Substitutions in a minibinder against rRNA adenine N(6)-methyltransferase

The target is rRNA adenine N(6)-methyltransferase, modelled with this sequence: MCFMVQREVADRLTAECGTRKYGRLTVNVAMTMQVEAVFDVPPTAFSPPPEVQSSMIYMQPKQLEEPDTVTAFAFSELVRLAFGNRRKTLKNSLAGLIDETNFLETGIDANLRAQNLSPENYMRLAHNSVLHNPRAREIFSNIR

The starting binder is: SEEAYYKFLRAVALSVISGPDPFELYEAAKKSESIEEVAEFVKSLSPEDVDEEDKKIFEQLLKAFQ

Backbone model:
Amino acid sequence: MCFMVQREVADRLTAECGTRKYGRLTVNVAMTMQVEAVFDVPPTAFSPPPEVQSSMIYMQPKQLEEPDTVTAFAFSELVRLAFGNRRKTLKNSLAGLIDETNFLETGIDANLRAQNLSPENYMRLAHNSVLHNPRAREIFSNIR
Amino acid sequence: SEEAYYKFLRAVALSVISGPDPFELYEAAKKSESIEEVAEFVKSLSPEDVDEEDKKIFEQLLKAFQ
Repeated sequence: MCFMVQREVADRLTAECGTRKYGRLTVNVAMTMQVEAVFDVPPTAFSPPPEVQSSMIYMQPKQLEEPDTVTAFAFSELVRLAFGNRRKTLKNSLAGLIDETNFLETGIDANLRAQNLSPENYMRLAHNSVLHNPRAREIFSNIR
Repeated sequence: SEEAYYKFLRAVALSVISGPDPFELYEAAKKSESIEEVAEFVKSLSPEDVDEEDKKIFEQLLKAFQ
């Protein structure tokens, strides 16, 4: 599938881990779609030129095993909370749901910030929290 | 395909949800099984439940399909 979108939208969809444009949108889409920026179209390529630069993106569904409902919700919530305050470490932003044991078992550095954790590692953290943290599992399992 | 596109839009819609009690909204989003249902879900969100920046992105992506 190919789409012409504003370059800022393409940048957020295709952002690499650790960059300024890497965000909640990036992580949520990355678990379902592989997205690539194909080329930019400068405003000067049109008459009259639009005010913003455009980018062509290409996307394909990923062939990933889908998590169960509880883990999928846990993933969505961890990502939302982490990116709710990018300045906090994961230890602080996910407090109450993720504890030191979860970070140790996954090998994820609790001092990272939201933009420093890959989509795959958010999923690993979500899976671990559901299986090995009774309080987190209870919270996510009581979600209706 | 249309299935791939609504699943993509649904993933984007999850980024739009910002309210204090997200589970009910998450469940409603996950029950959307068409472009129209995902669009109606996002349209139904109260201002207090949305990230306005991400809602604008969702609307742009919805238009790009049409």

All structures and effects described here come from computation, and none from experiment.

The first candidate carries Pro22→Met, in the binder's second helix, and is a poorer predicted binder than the starting design. Proline only grazes the target's Glu77 and Arg80, whereas methionine lies against both and reaches Phe73. However, binder Leu14 loses its backbone hydrogen bond to target Arg24, so the longer side chain may gain its contacts by disturbing a neighbouring anchor. The starting design remains the incumbent, the best so far.

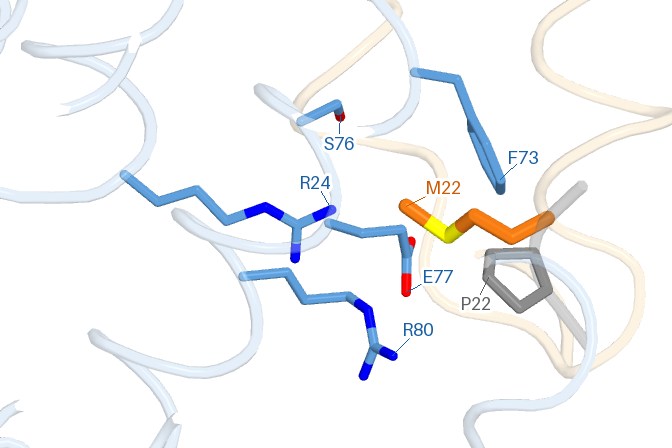
Pro22→Met beside target Phe73, Glu77 and Arg80, with the old side chain gray, the new one orange and target residues blue. In every panel, a dashed line is a polar contact in that particular model; the description keeps to bonds found in a majority of the models.

Asp54→Lys, in the binder's fourth helix, brings a large predicted loss. Aspartate forms a salt bridge with target Arg12, and with lysine the binder has no reliable placement. The likely cause is that an attraction becomes a repulsion between positive charges.

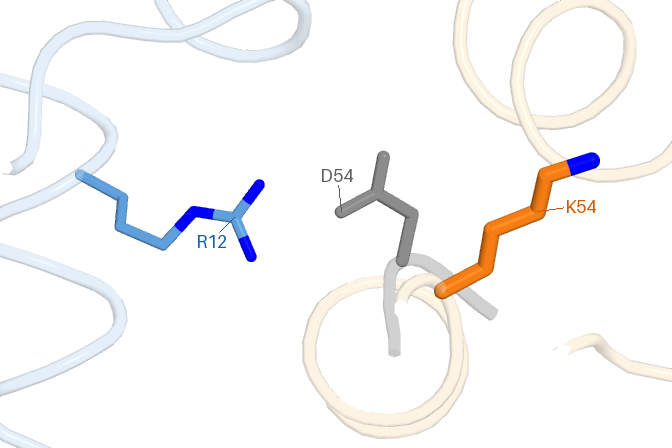
Asp54→Lys near target Arg12, with the variant laid onto the incumbent's pose.

Ser18→Trp, in the loop after the binder's first helix, is predicted to be very harmful. Serine has no consistent target contact, yet the tryptophan candidate cannot be positioned with confidence. Perhaps the loop has no room for so large a ring.

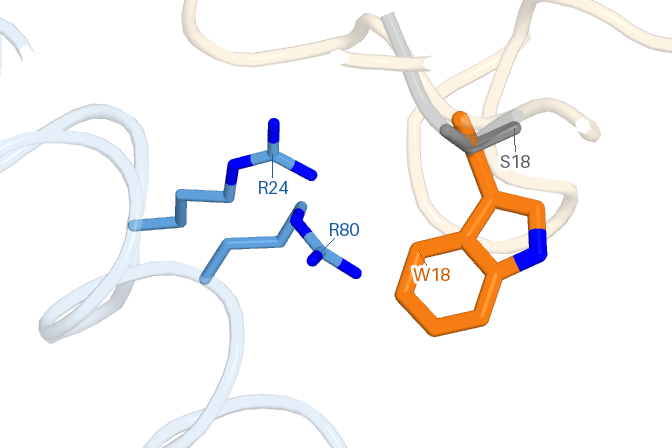
Ser18→Trp with target Arg24 and Arg80.

Next door, Ile17→Val gives a much poorer predicted binder. Both residues hydrogen-bond through the backbone to target Arg24, and the candidate even adds contacts, including one from binder Gly19 to target Arg144. The contacts therefore do not explain the result.

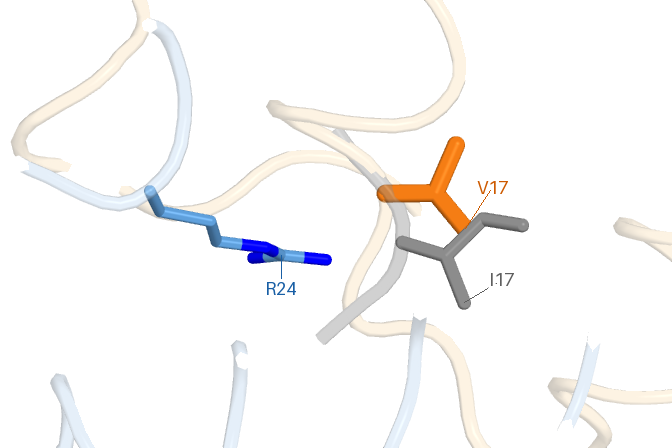
Ile17→Val beside target Arg24.

With Leu61→Gln, in the fourth helix, the predicted loss is large. Leucine only brushes the target's Val5 and Val9, but glutamine leaves the binding pose uncertain. A polar amide probably suits these hydrophobic surroundings poorly, and it may also weaken the binder's own core.

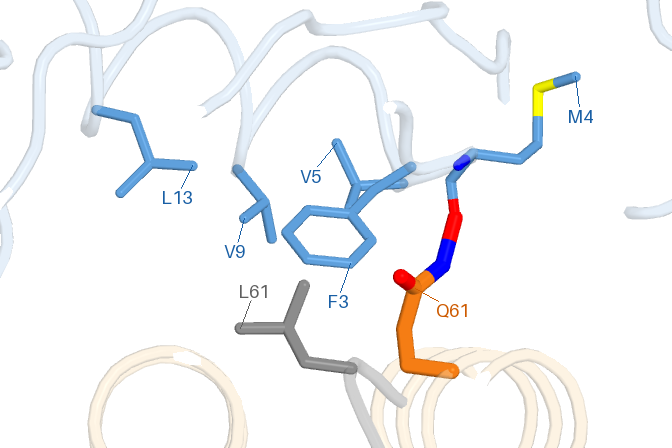
Leu61→Gln near target Phe3, Val5, Val9 and Leu13.

Phe8→Pro, in the first helix, is predicted to be severely harmful. The phenylalanine ring nestles among the target's Leu13, Val29, Met33 and Met59, and no dependable complex emerges with proline. Proline cannot fill the same space, and it lacks the backbone NH that a helix uses for hydrogen bonding, so both packing and fold may suffer.

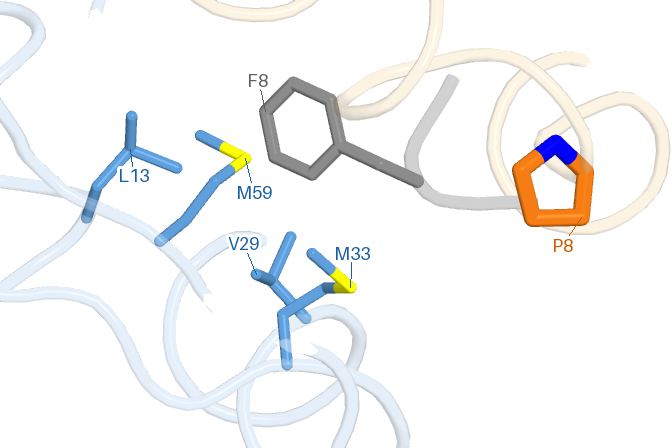
Phe8→Pro, laid onto the incumbent's pose, with target Leu13, Val29, Met33 and Met59.

One turn along, Ala11→Pro also produces a large predicted loss. Alanine rests against target Val29, while the proline candidate finds no convincing pose. A proline in mid-helix plausibly distorts the segment that presents binder Phe8, Val12 and Ser15 to the target.

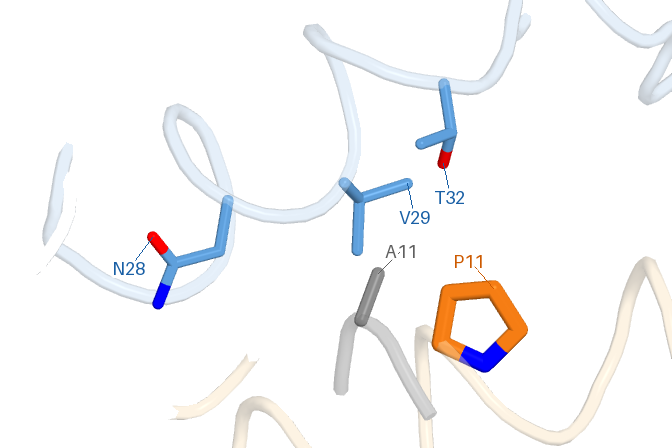
Ala11→Pro with target Asn28, Val29 and Thr32.

Back in the loop, Ser18→Glu makes a far poorer predicted binder. No trustworthy pose results, although target Arg24 is nearby and might seem a good partner for an acid. Since tryptophan fares similarly, the loop may depend on serine's small size or conformational preferences, which its target contacts would not reveal.

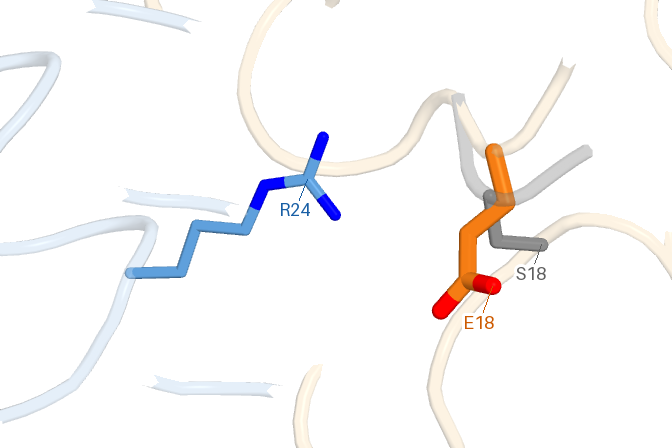
Ser18→Glu near target Arg24.

Ala64→Lys, late in the fourth helix, is predicted to be harmless, with no real gain. Alanine makes only glancing contact with target Phe3 and Met4, whereas lysine packs against Phe3 and hydrogen-bonds to the Met4 backbone. Meanwhile, binder Glu53 loses its salt bridge to target Arg12, and binder Gln60 its hydrogen bond to the backbone of target Gln6. These changes seem to cancel, and the incumbent stays.

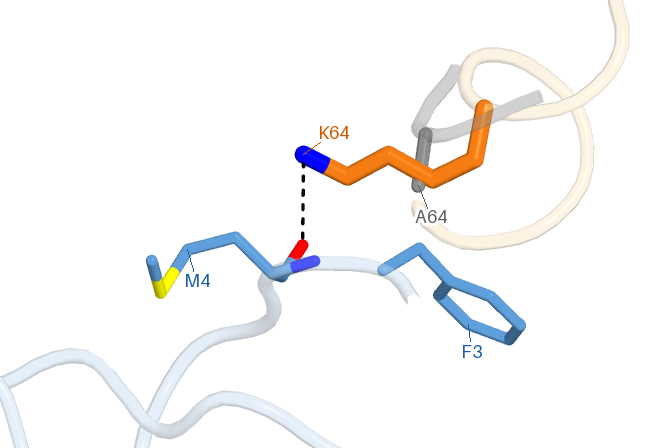
Ala64→Lys beside target Phe3 and Met4.

At the same position, Ala64→Gly is a predicted loss. Glycine keeps only a faint touch on target Phe3, and the Glu53 salt bridge again disappears, though the binder's second helix gains some packing. Alanine and lysine both favor helices, so glycine's flexibility may be the problem. The starting design is still the incumbent.

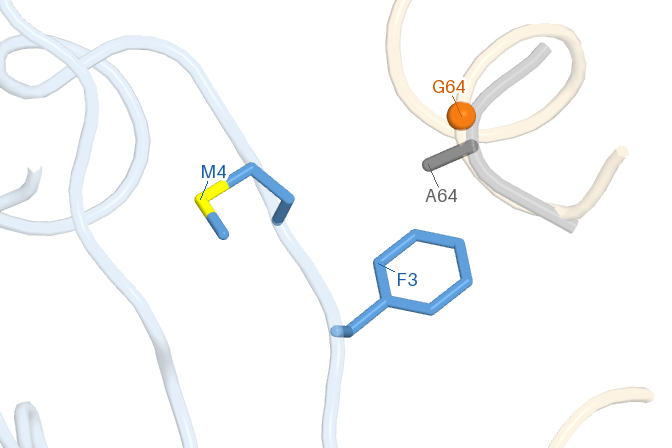
Ala64→Gly beside target Phe3 and Met4.

Tyr5→Thr, in the first helix, is predicted to be helpful. Tyrosine lies against target Met1 and Phe3, while threonine scarcely reaches Met1. Binder Ala64 now packs against Phe3, and binder Phe23 against target Asn142, but the Glu53 salt bridge, the Gln60 bond to the target backbone and the contact of binder Ile57 with target Leu25 are lost. The contacts give no clear explanation, though a smaller residue may let the binder settle more comfortably around Phe3. This candidate becomes the incumbent.

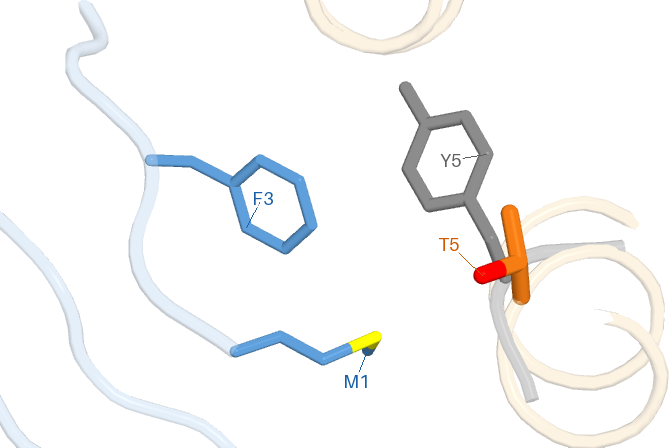
Tyr5→Thr beside target Met1 and Phe3.

Adding Pro22→Thr yields a better predicted binder. In the incumbent, proline simply rests against target Glu77, whereas threonine hydrogen-bonds to it. Binder Tyr26 gains a hydrogen bond to target Arg24, and Gln60 recovers its bond to the Gln6 backbone, while Phe23 leaves Asn142. A short polar side chain appears to suit this charged patch better than the long, nonpolar methionine tried earlier. The incumbent now carries Thr5 and Thr22.

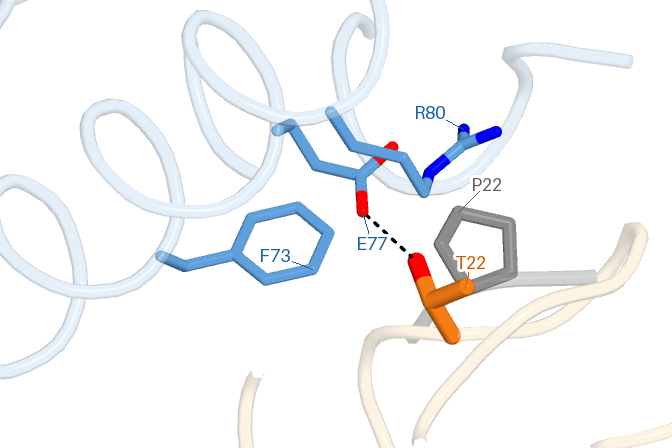
Pro22→Thr with target Phe73, Glu77 and Arg80.

Thr5→Met is predicted to be harmful. Methionine packs against target Met1 more fully than threonine does, but binder Phe8 and Leu61 both lose contact with target Phe3, and the Tyr26 bond to Arg24 goes. Together with the tyrosine result, this suggests that bulk at position 5 interferes with more useful packing nearby. Threonine is retained.

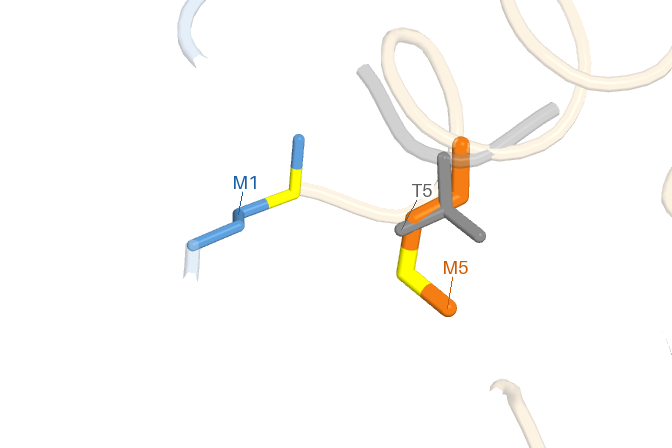
Thr5→Met beside target Met1.

For Phe8→Trp, the outcome is a large predicted loss. The incumbent's phenylalanine contacts target Phe3, Leu13, Val29, Met33 and Met59, while tryptophan gives no credible bound arrangement. Its larger ring probably overfills the pocket, so keeping a residue aromatic does not guarantee a fit.

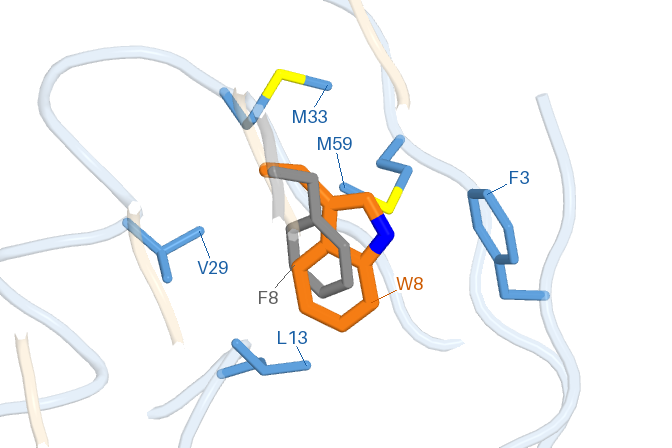
Phe8→Trp among target Phe3, Leu13, Val29, Met33 and Met59.

Glu53→Gln, in the fourth helix, is predicted to be harmless but no help. Glutamate again forms its salt bridge with target Arg12 in the incumbent, whereas neutral glutamine makes no lasting contact, and binder Leu61 slips off target Phe3. This salt bridge, which comes and goes between candidates, seems to contribute little. The incumbent keeps Glu53.

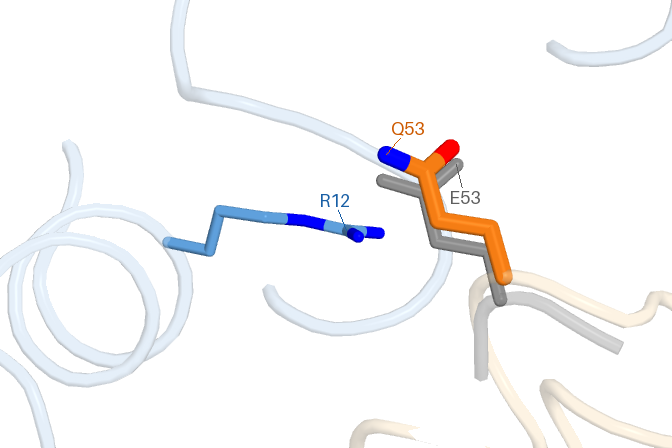
Glu53→Gln near target Arg12.

Phe23→Gln, in the second helix, delivers a predicted gain. Phenylalanine packs against target Phe73 and Arg137. Glutamine keeps the Phe73 contact, lies along target Asn142 and Ile143, and hydrogen-bonds to the Asn142 backbone. Binder Tyr26 and Glu27 also meet Ile143, and Glu27 bonds to the backbone of target Arg144, although Tyr26 gives up its bond to Arg24. An amide can satisfy exposed backbone groups as a phenyl ring cannot, which may help secure the target's C-terminal tail. The substitution is kept.

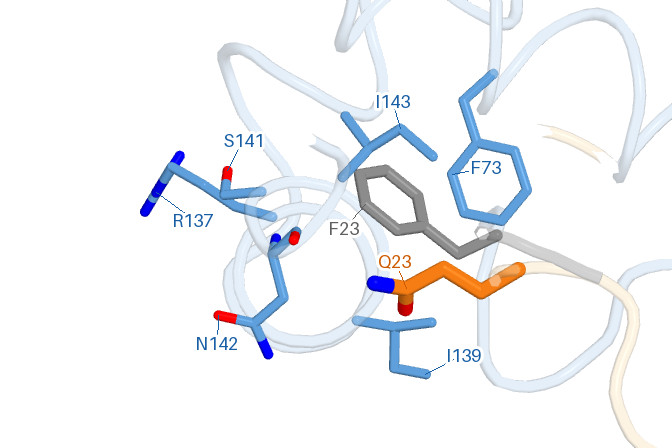
Phe23→Gln with target Phe73, Arg137, Asn142 and Ile143.

The best design overall combines Tyr5→Thr, Pro22→Thr and Phe23→Gln. It has a confidently modelled interface and is a far better predicted binder than the start. Its sequence is: SEEATYKFLRAVALSVISGPDTQELYEAAKKSESIEEVAEFVKSLSPEDVDEEDKKIFEQLLKAFQ

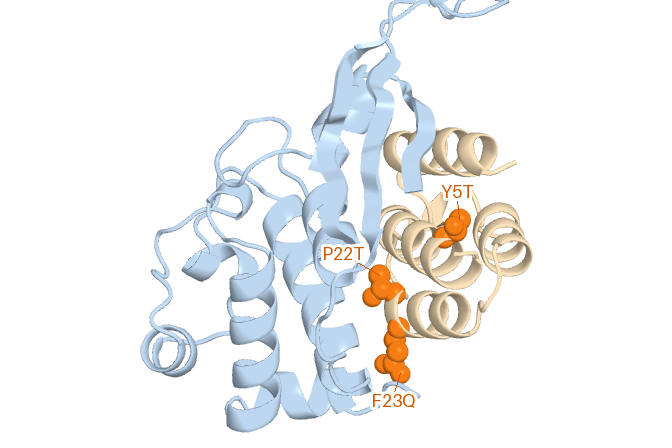
The final complex, with the target pale blue, the binder pale orange and the side chains that differ from the start as orange spheres.

Against this target, the predictions favor a hydrophobic centre with polar contacts at its edges. Binder Phe8 fills the pocket formed by target Phe3, Leu13, Val29, Met33 and Met59, flanked by binder Ala11 and Val12. The binder's Ile57 and Leu61 cover target Val9, while Leu61, Ala64 and Phe65 gather around target Phe3. The backbone of binder residues 14, 15 and 17 holds target Arg24, and binder Gln60 bonds to target Gln6.

At the edges, the predictions prefer a small residue at binder position 5, a short hydrogen-bonding one at 22 facing target Glu77, and an amide at 23 for the target's tail. They also favor keeping Ile17, Ser18 and Asp54, while position 53 tolerates losing its charge and position 64 accepts lysine. They disfavor proline at 8 or 11, tryptophan at 8, methionine at 5 or 22, a positive charge at 54, a polar residue at 61 and glycine at 64.